Interviewer: The target is thioredoxin from Ditylenchus dipsaci: MVVLEPKDTDEFEKILKNASKSKQMVVVDFFATWCGPCRMMGPKFHKMAEQYAEMIFVKLDVEEHEELVGEYDVKVMPTFVFIKNNDQVEMIEGNNEADLRAALEKHHK

The starting antibody Fv is: VH: QVQLQQPGAELVKPGASVKLSCKASGYTFTGRNMNWVKQRPGQGLEWIGNINPKFGTTNYNEKFKRKATLTVDTSSSTAYMQLSSLTSDDSAVYYCVRLKQSEGVYYYWGQGTLVTVSA VL: DIVMTQAAPSVSVTPGESVSISCRSSKSFLEGGRISFLYWFLQRPGQSPQLLIYRISNRASGVPDRFSGSGSGTAFTLRISRVEAEDVGVYYCLQRLGGLRTFGAGTKLELK

In silico complex, binder last:
Amino acid sequence: MVVLEPKDTDEFEKILKNASKSKQMVVVDFFATWCGPCRMMGPKFHKMAEQYAEMIFVKLDVEEHEELVGEYDVKVMPTFVFIKNNDQVEMIEGNNEADLRAALEKHHK
Amino acid sequence: QVQLQQPGAELVKPGASVKLSCKASGYTFTGRNMNWVKQRPGQGLEWIGNINPKFGTTNYNEKFKRKATLTVDTSSSTAYMQLSSLTSDDSAVYYCVRLKQSEGVYYYWGQGTLVTVSA
Amino acid sequence: DIVMTQAAPSVSVTPGESVSISCRSSKSFLEGGRISFLYWFLQRPGQSPQLLIYRISNRASGVPDRFSGSGSGTAFTLRISRVEAEDVGVYYCLQRLGGLRTFGAGTKLELK
């Protein structure tokens, strides 16, 4: 499926609200266009969105989402955050593809 | 419209504690970080820390880790900062501050609470 | 351990002329993969601070275009052209690095 790119905090929160009603996991990629590890992980994240179609995949450019970066306490890039029922259930810091795939399989249903 | 309301002043004795309030309105309080900033009279700004009301996540400036405790009451949309073991160095204006990002970046500051530590 | 240095505690400028205010970080914004942002604030006498510039060079809403920010790495500059009396106050840079925030000590702008 398509990786979503909300424009601001309000749009992101609408995604979370809808996902909670549908009991879907939301997986968020916090990235920057100038970040080398982020550029390596981006295509893989898009492929994962196709593989885990029951989950909602979101990407957030940290320069466009300073509020959400703060609210989820994101410190390094890339950072991947798993959100279920409006709760953060997992955070993976860095370009750790193995940990990201393990988390996807763990929450896959 | 975002507003952060703080009491104007607090007079406290050395060695005591004080709990400063910041009542938020004009936005959804939960899920939004609240920051706290200290300014001693005639001096510069110091960031103390922040708290996310939804997740309880906090970050503290190391200088303030043993001085300040940040809490929230979501039912009243109020953030709190408790300052402990007060000394004259704690006499300052204390601001609560919120960053909002929409079409652009906005910083909303409370008017500040003047804390005076005096015997 | 981030230190933000504003080397000039004050600057004096003739109304209508231009001034630059400097800010230097002890750590480069590009090091370590950490998220980093730089802001400029103005605190006018008796008022709360006001955001002027975010992300090095972006003007906040309502800020006149005579304010501009620039810089990279560890060195950043706020430029104020055609200085007016309302520009008097203390200018602070703020670095956000990861979950932490550090202000510079401030630079007071005075009119000649």

Where does it sit?

Designer: On an acidic surface. The heavy chain (HC) meets the target's helical Glu13, Glu67 and Glu71, while the light chain (LC) covers Val62, Val69 and the loop from Val74 to Met77. Antibody numbering is sequential along each chain. However plausible they look, all structures and binding effects here are computed, not measured.

Interviewer: What do LC R34S, I35F and Y39N do?

Designer: Predicted affinity rises, and this design becomes the incumbent. In LC CDR1, Phe35 covers the same largely hydrophobic patch as isoleucine and also reaches the target's Trp34, though a backbone hydrogen bond to Lys75 goes. Position 34 stays peripheral. Asn39 gives up tyrosine's bond to Glu66, which HC Tyr107 takes over, and HC Ser102 gains one to Asp10. The larger nonpolar surface may help, but no mutation is isolated.

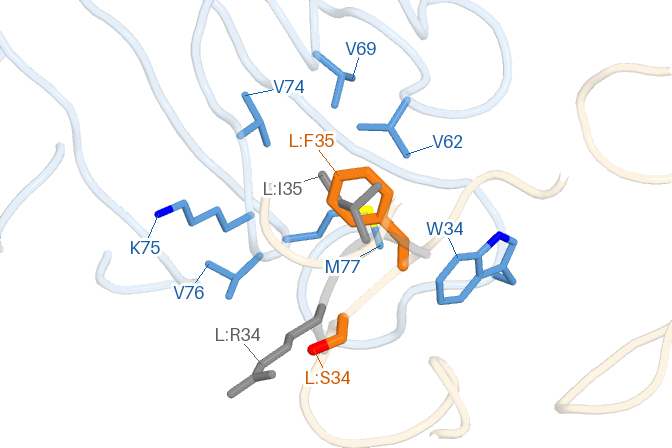
LC I35F and R34S beside target Trp34, Val62, Val69 and Val74 to Met77, with old side chains gray, new ones orange and target residues blue. Only one of the repeated predictions is pictured each time, with dashes for its possible hydrogen bonds; the text counts only contacts that most of the models share.

Interviewer: And HC G31S with LC F35I?

Designer: The predicted effect is negative. LC Ile35 loses the target's Trp34 and Val76, while HC Ser31 only grazes Glu13 and Glu71. The smaller side chain probably covers the patch less well.

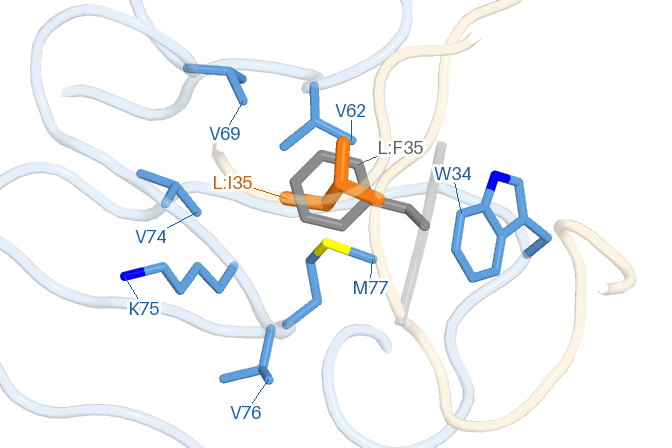
LC F35I with target Trp34, Val62, Val69 and Val74 to Met77.

Interviewer: What about LC F35Y and R55Y?

Designer: Predicted binding is reduced. Tyr35 has no lasting contact, perhaps because its hydroxyl suits the nonpolar patch poorly. In CDR2, Tyr55 trades arginine's salt bridge with the target's Glu64 for hydrogen bonds to Glu66.

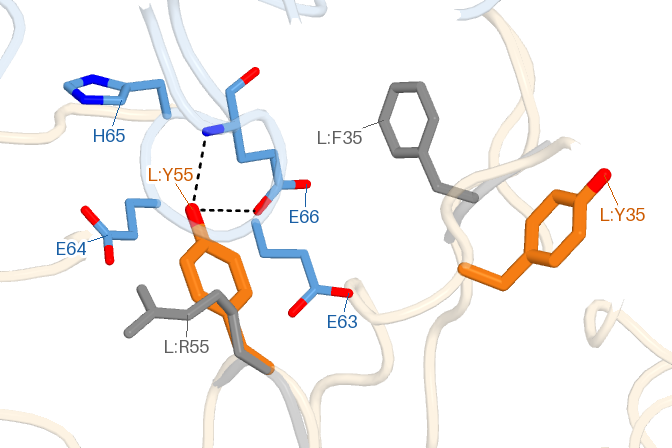
LC F35Y and R55Y near target Glu63 to Glu66, with the old binder laid onto the new pose.

Interviewer: HC S102A with LC G33T?

Designer: A large predicted loss. Without a hydroxyl, HC Ala102 cannot keep the bond to the target's Asp10. LC Thr33 retains its backbone bond to Met77 and adds packing on Pro37, though replacing glycine might strain the loop.

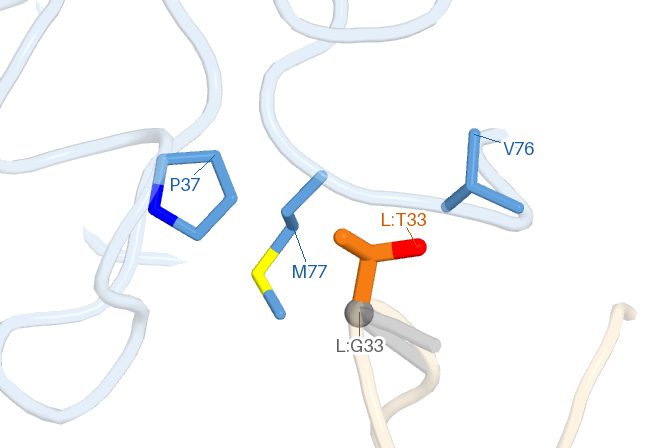
LC G33T beside target Pro37, Val76 and Met77.

Interviewer: How do HC F29H and N52Q fare?

Designer: Predicted affinity rises sharply, making this the incumbent. In CDR2, the longer Gln52 hydrogen-bonds to the target's Glu71 and packs against it, giving up a bond to its backbone. His29 in CDR1 brushes Glu13, where phenylalanine had no stable contact. HC Asn59 gains a bond to Lys75, while HC Arg98 loses its salt bridge to Glu67. These modest changes don't fully explain the size of the effect.

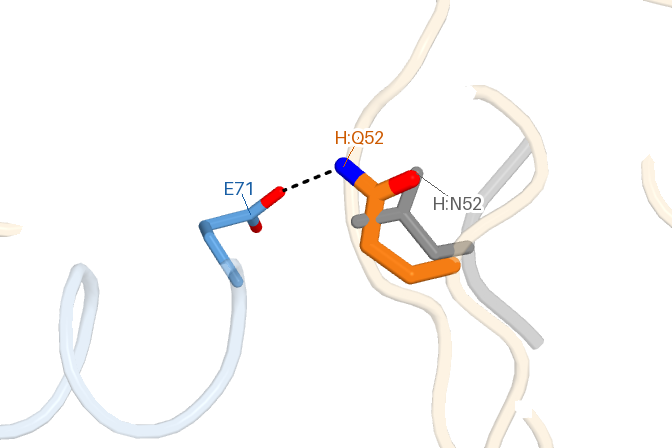
HC N52Q with target Glu71.

Interviewer: Next, HC R32T, T57K and L99F?

Designer: The predicted effect is strongly negative, and the pose shifts. Thr32 loses arginine's salt bridge to the target's Glu13, Lys57 swaps packing on Asp73 for a bond to Glu71's backbone, and Phe99 rests on Glu66 and Glu67 as leucine did. HC Phe55 also leaves Tyr72, so the cost may be spread widely.

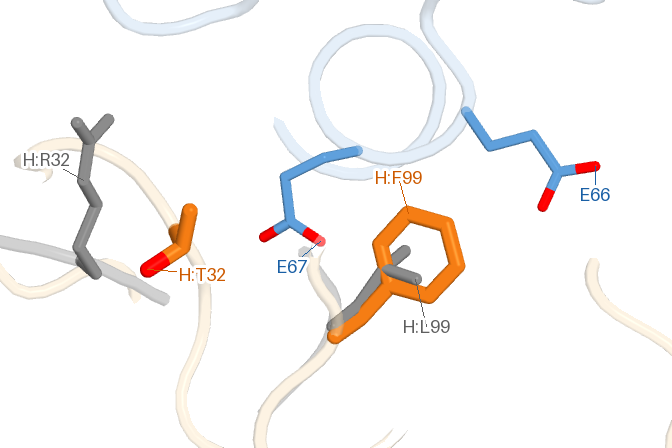
HC R32T and L99F near target Glu66 and Glu67, with the old binder laid onto the new pose.

Interviewer: What happens with HC K54D and LC R55T?

Designer: Predicted binding is essentially unchanged, so the incumbent stays. HC Asp54 lets go of the target's Asn86, and LC Thr55 keeps packing on Glu63 but loses the bond to its backbone and the Glu64 salt bridge. Even on this acidic surface, those two positive charges seem dispensable.

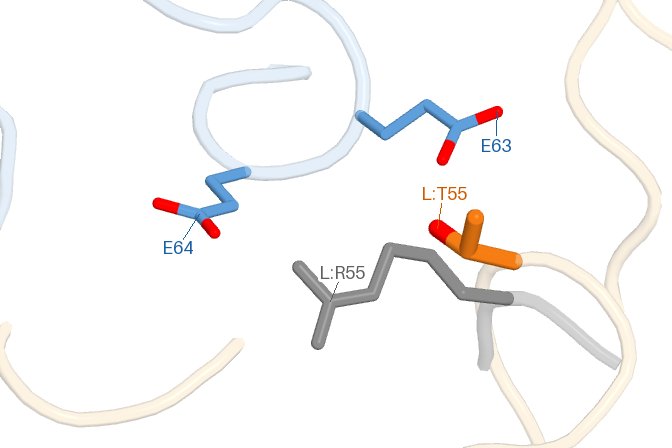
LC R55T with target Glu63 and Glu64.

Interviewer: HC N33T, N59Y and K100T?

Designer: Predicted affinity falls. Thr33 exchanges a bond to the target's Gly70 backbone for one to Glu71. Tyr59 preserves the bonds to Asp73 and Lys75, and position 100 remains marginal. Losing Gly70 may matter, as may HC Thr57's lost packing on Asp73.

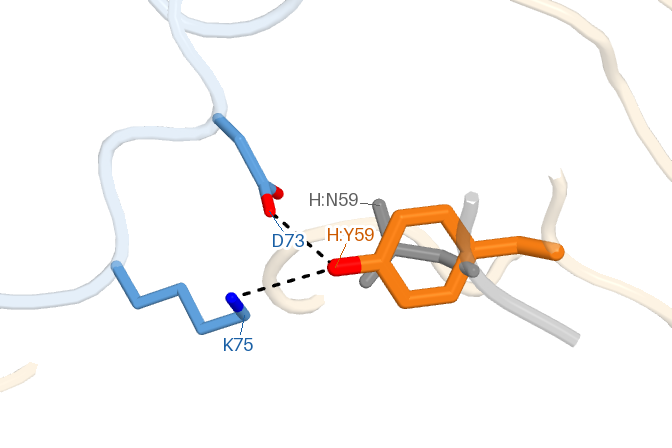
HC N59Y with target Asp73 and Lys75.

Interviewer: And HC H29F and S102T with LC R55L?

Designer: Predicted binding is greatly reduced. HC Phe29 loses the light touch on the target's Glu13, HC Thr102 still bonds to Asp10, and LC Leu55 keeps only its packing on Glu63. Threonine at LC 55 lost the same bonds without evident cost, so the HC mutations are plausible suspects.

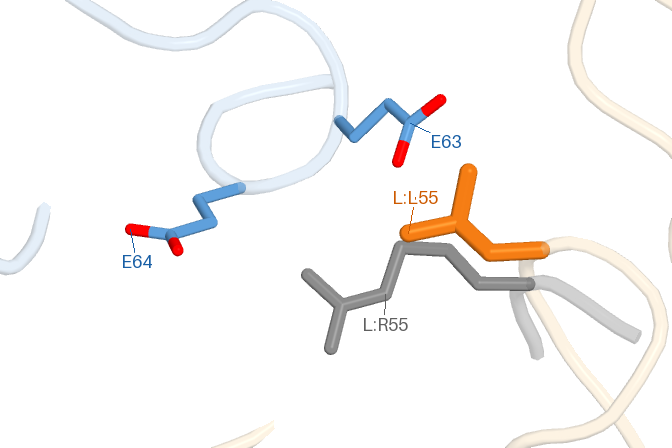
LC R55L with target Glu63 and Glu64.

Interviewer: What of HC L99W with LC F35V?

Designer: A large predicted loss, with no reliable pose from which to read contacts. Tryptophan may crowd the spot where HC Leu99 meets the target's Glu66 and Glu67, and valine may underfill LC Phe35's patch.

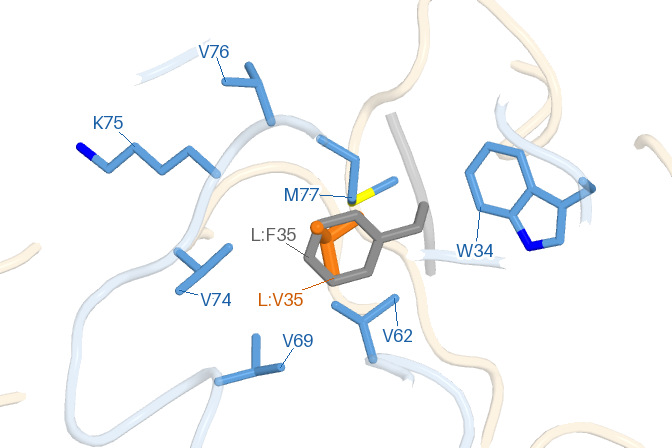
LC F35V with target Trp34, Val62, Val69 and Val74 to Met77.

Interviewer: HC N33S and K54Y, plus LC S34R?

Designer: Predicted affinity falls steeply. HC Ser33, like threonine, bonds to the target's Glu71 but misses Gly70. HC Tyr54 loses Asn86, as aspartate did without apparent harm, and LC Arg34 only skims Trp34. The missing Gly70 bond is again a candidate.

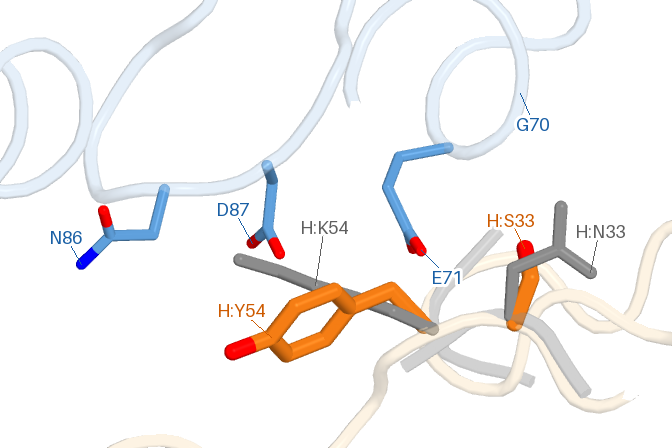
HC K54Y and N33S near target Gly70, Glu71, Asn86 and Asp87.

Interviewer: How about HC N33F with LC F35I and G99S?

Designer: The predicted effect is strongly negative. HC Phe33 lies against the target's Glu71 without asparagine's hydrogen bonds, and LC Ile35 loses Trp34 and Val69. New bonds from LC Ser99 to Asp73 apparently fail to compensate.

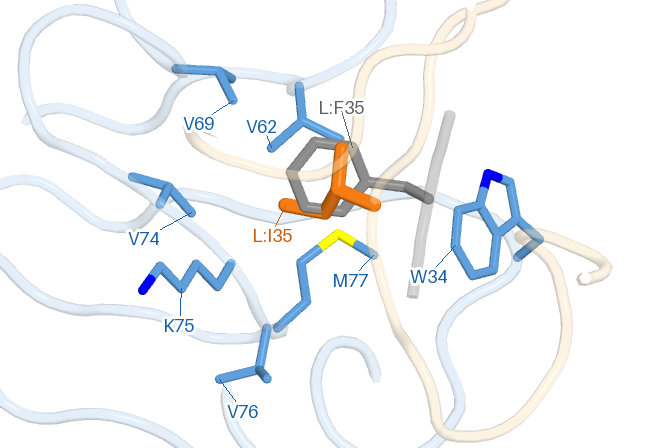
LC F35I with target Trp34, Val62, Val69 and Val74 to Met77.

Interviewer: And HC F55I with K100V?

Designer: A predicted gain, and this design takes over as incumbent. Ile55 keeps the target's Tyr72 and Gln88 and trades Asp87 for Asp73, while Val100 hardly touches Glu67. Elsewhere, HC His29 settles against Thr9 and Glu13 and bonds to Asp10, although HC Arg32 loses its Glu13 salt bridge and HC Gln52 its Glu71 bond. The benefit may come indirectly, through a reseated CDR1.

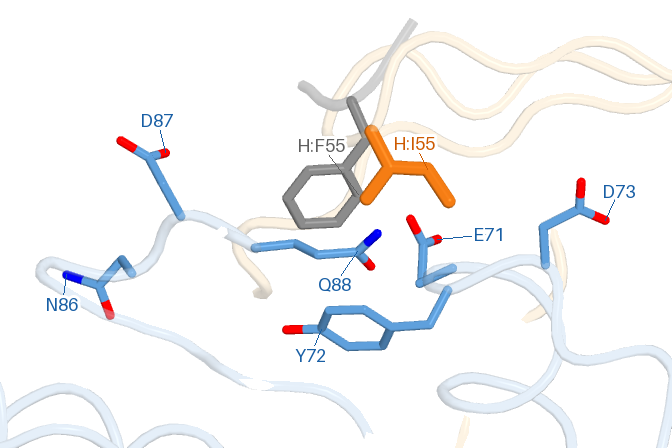
HC F55I near target Glu71 to Asp73 and Asn86 to Gln88.

Interviewer: What do HC H29S and LC L30F give?

Designer: Predicted affinity holds about level, and the incumbent stays. HC Ser29 abandons all of histidine's contacts, but HC Arg32 forms salt bridges to the target's Glu13 and Glu67, and LC Phe30 packs on Trp34. These may offset the loss, so histidine looks replaceable in this combination.

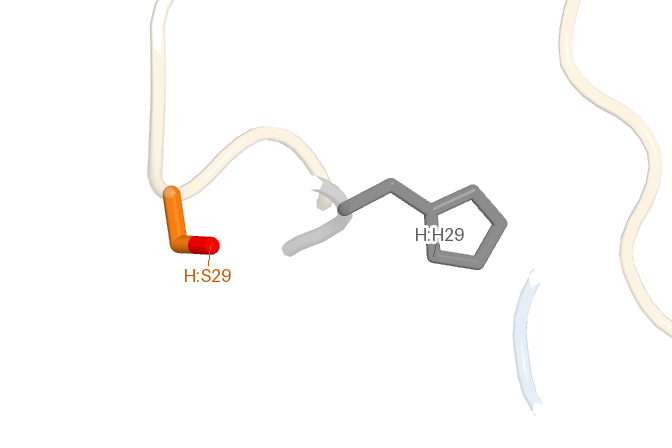
HC H29S, with the old binder laid onto the new pose and no target residue close enough to draw.

Interviewer: HC R32D with LC G98R?

Designer: Predicted binding is sharply reduced, and the pose is too uncertain to assign contacts. Charge repulsion is conceivable: HC position 32 lies by the target's Glu71, and LC position 98 by Lys75.

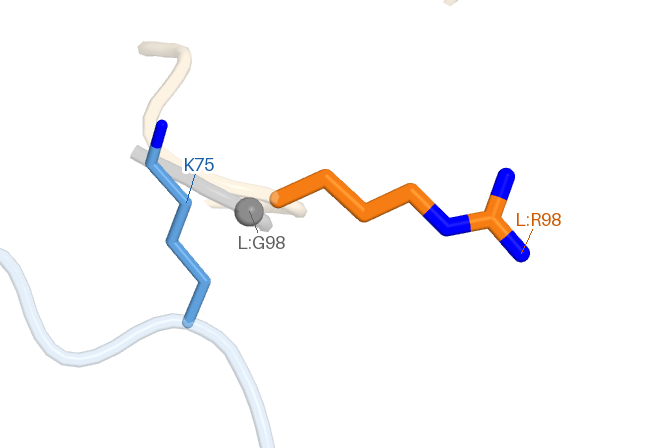
LC G98R near target Lys75, with the variant laid onto the earlier design's pose.

Interviewer: HC S102G and Y107F, with LC G98V?

Designer: Predicted affinity falls a long way. Both HC CDR3 mutations remove a hydroxyl, breaking the bonds to the target's Asp10 and Glu66 respectively. LC Val98 adds packing on Lys75, seemingly a poor exchange.

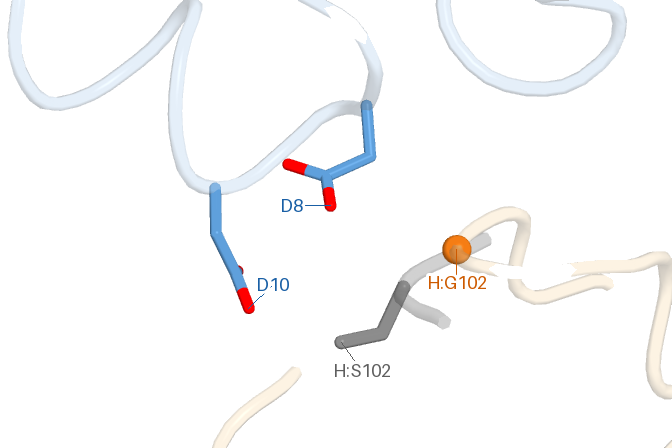
HC S102G with target Asp8 and Asp10.

Interviewer: What about HC H29F, G31A and I55F?

Designer: A large predicted loss. Phe29 loses histidine's contacts with the target's Thr9, Asp10, Glu13 and Glu67, Ala31 stays marginal, and Phe55 drops Asp73. Serine at 29 lost those contacts too, so phenylalanine's nonpolar bulk or the accompanying mutations may explain the difference.

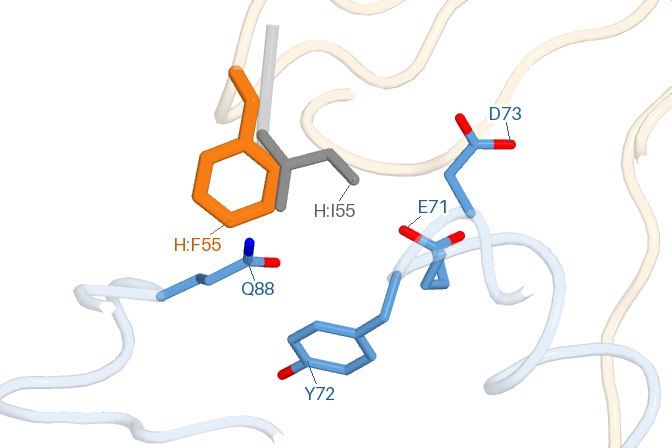
HC I55F with target Glu71 to Asp73 and Gln88.

Interviewer: Which design is best overall?

Designer: The one carrying HC F29H, N52Q, F55I and K100V with LC R34S, I35F and Y39N. Its predicted binding is greatly improved over the start, and its modelled interface is confident.

Its sequence is: VH: QVQLQQPGAELVKPGASVKLSCKASGYTHTGRNMNWVKQRPGQGLEWIGNIQPKIGTTNYNEKFKRKATLTVDTSSSTAYMQLSSLTSDDSAVYYCVRLVQSEGVYYYWGQGTLVTVSA VL: DIVMTQAAPSVSVTPGESVSISCRSSKSFLEGGSFSFLNWFLQRPGQSPQLLIYRISNRASGVPDRFSGSGSGTAFTLRISRVEAEDVGVYYCLQRLGGLRTFGAGTKLELK

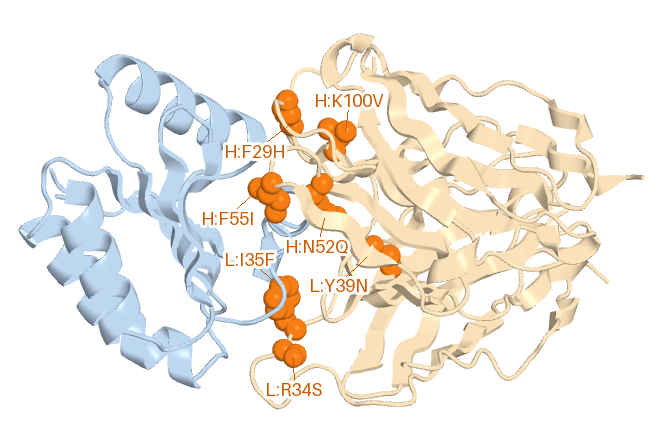
The final complex, with the target pale blue, the binder pale orange and side chains that differ from the start as orange spheres.

Interviewer: What does this target want from a binder?

Designer: The predictions favor phenylalanine at LC 35, covering the target's Trp34, Val62, Val69 and Val74 to Met77, with LC Phe37 alongside. Around the acidic residues they favor hydrogen-bonding side chains: HC Ser102 to Asp10, HC Tyr107 to Glu66, and HC Asn33 and Gln101 to the helix backbone. They also favor HC His29 by Asp10 and Glu13, HC Gln52 against Glu71, and medium aliphatic residues at HC 55 and 99. Positive charge at HC 54 and LC 55 looks optional.

They disfavor aliphatic residues or tyrosine at LC 35, phenylalanine at HC 29, aromatics at HC 99, replacing HC Arg32 or Asn33, and stripping the HC CDR3 hydroxyls. Because the mutations come in groups, each preference is an inference.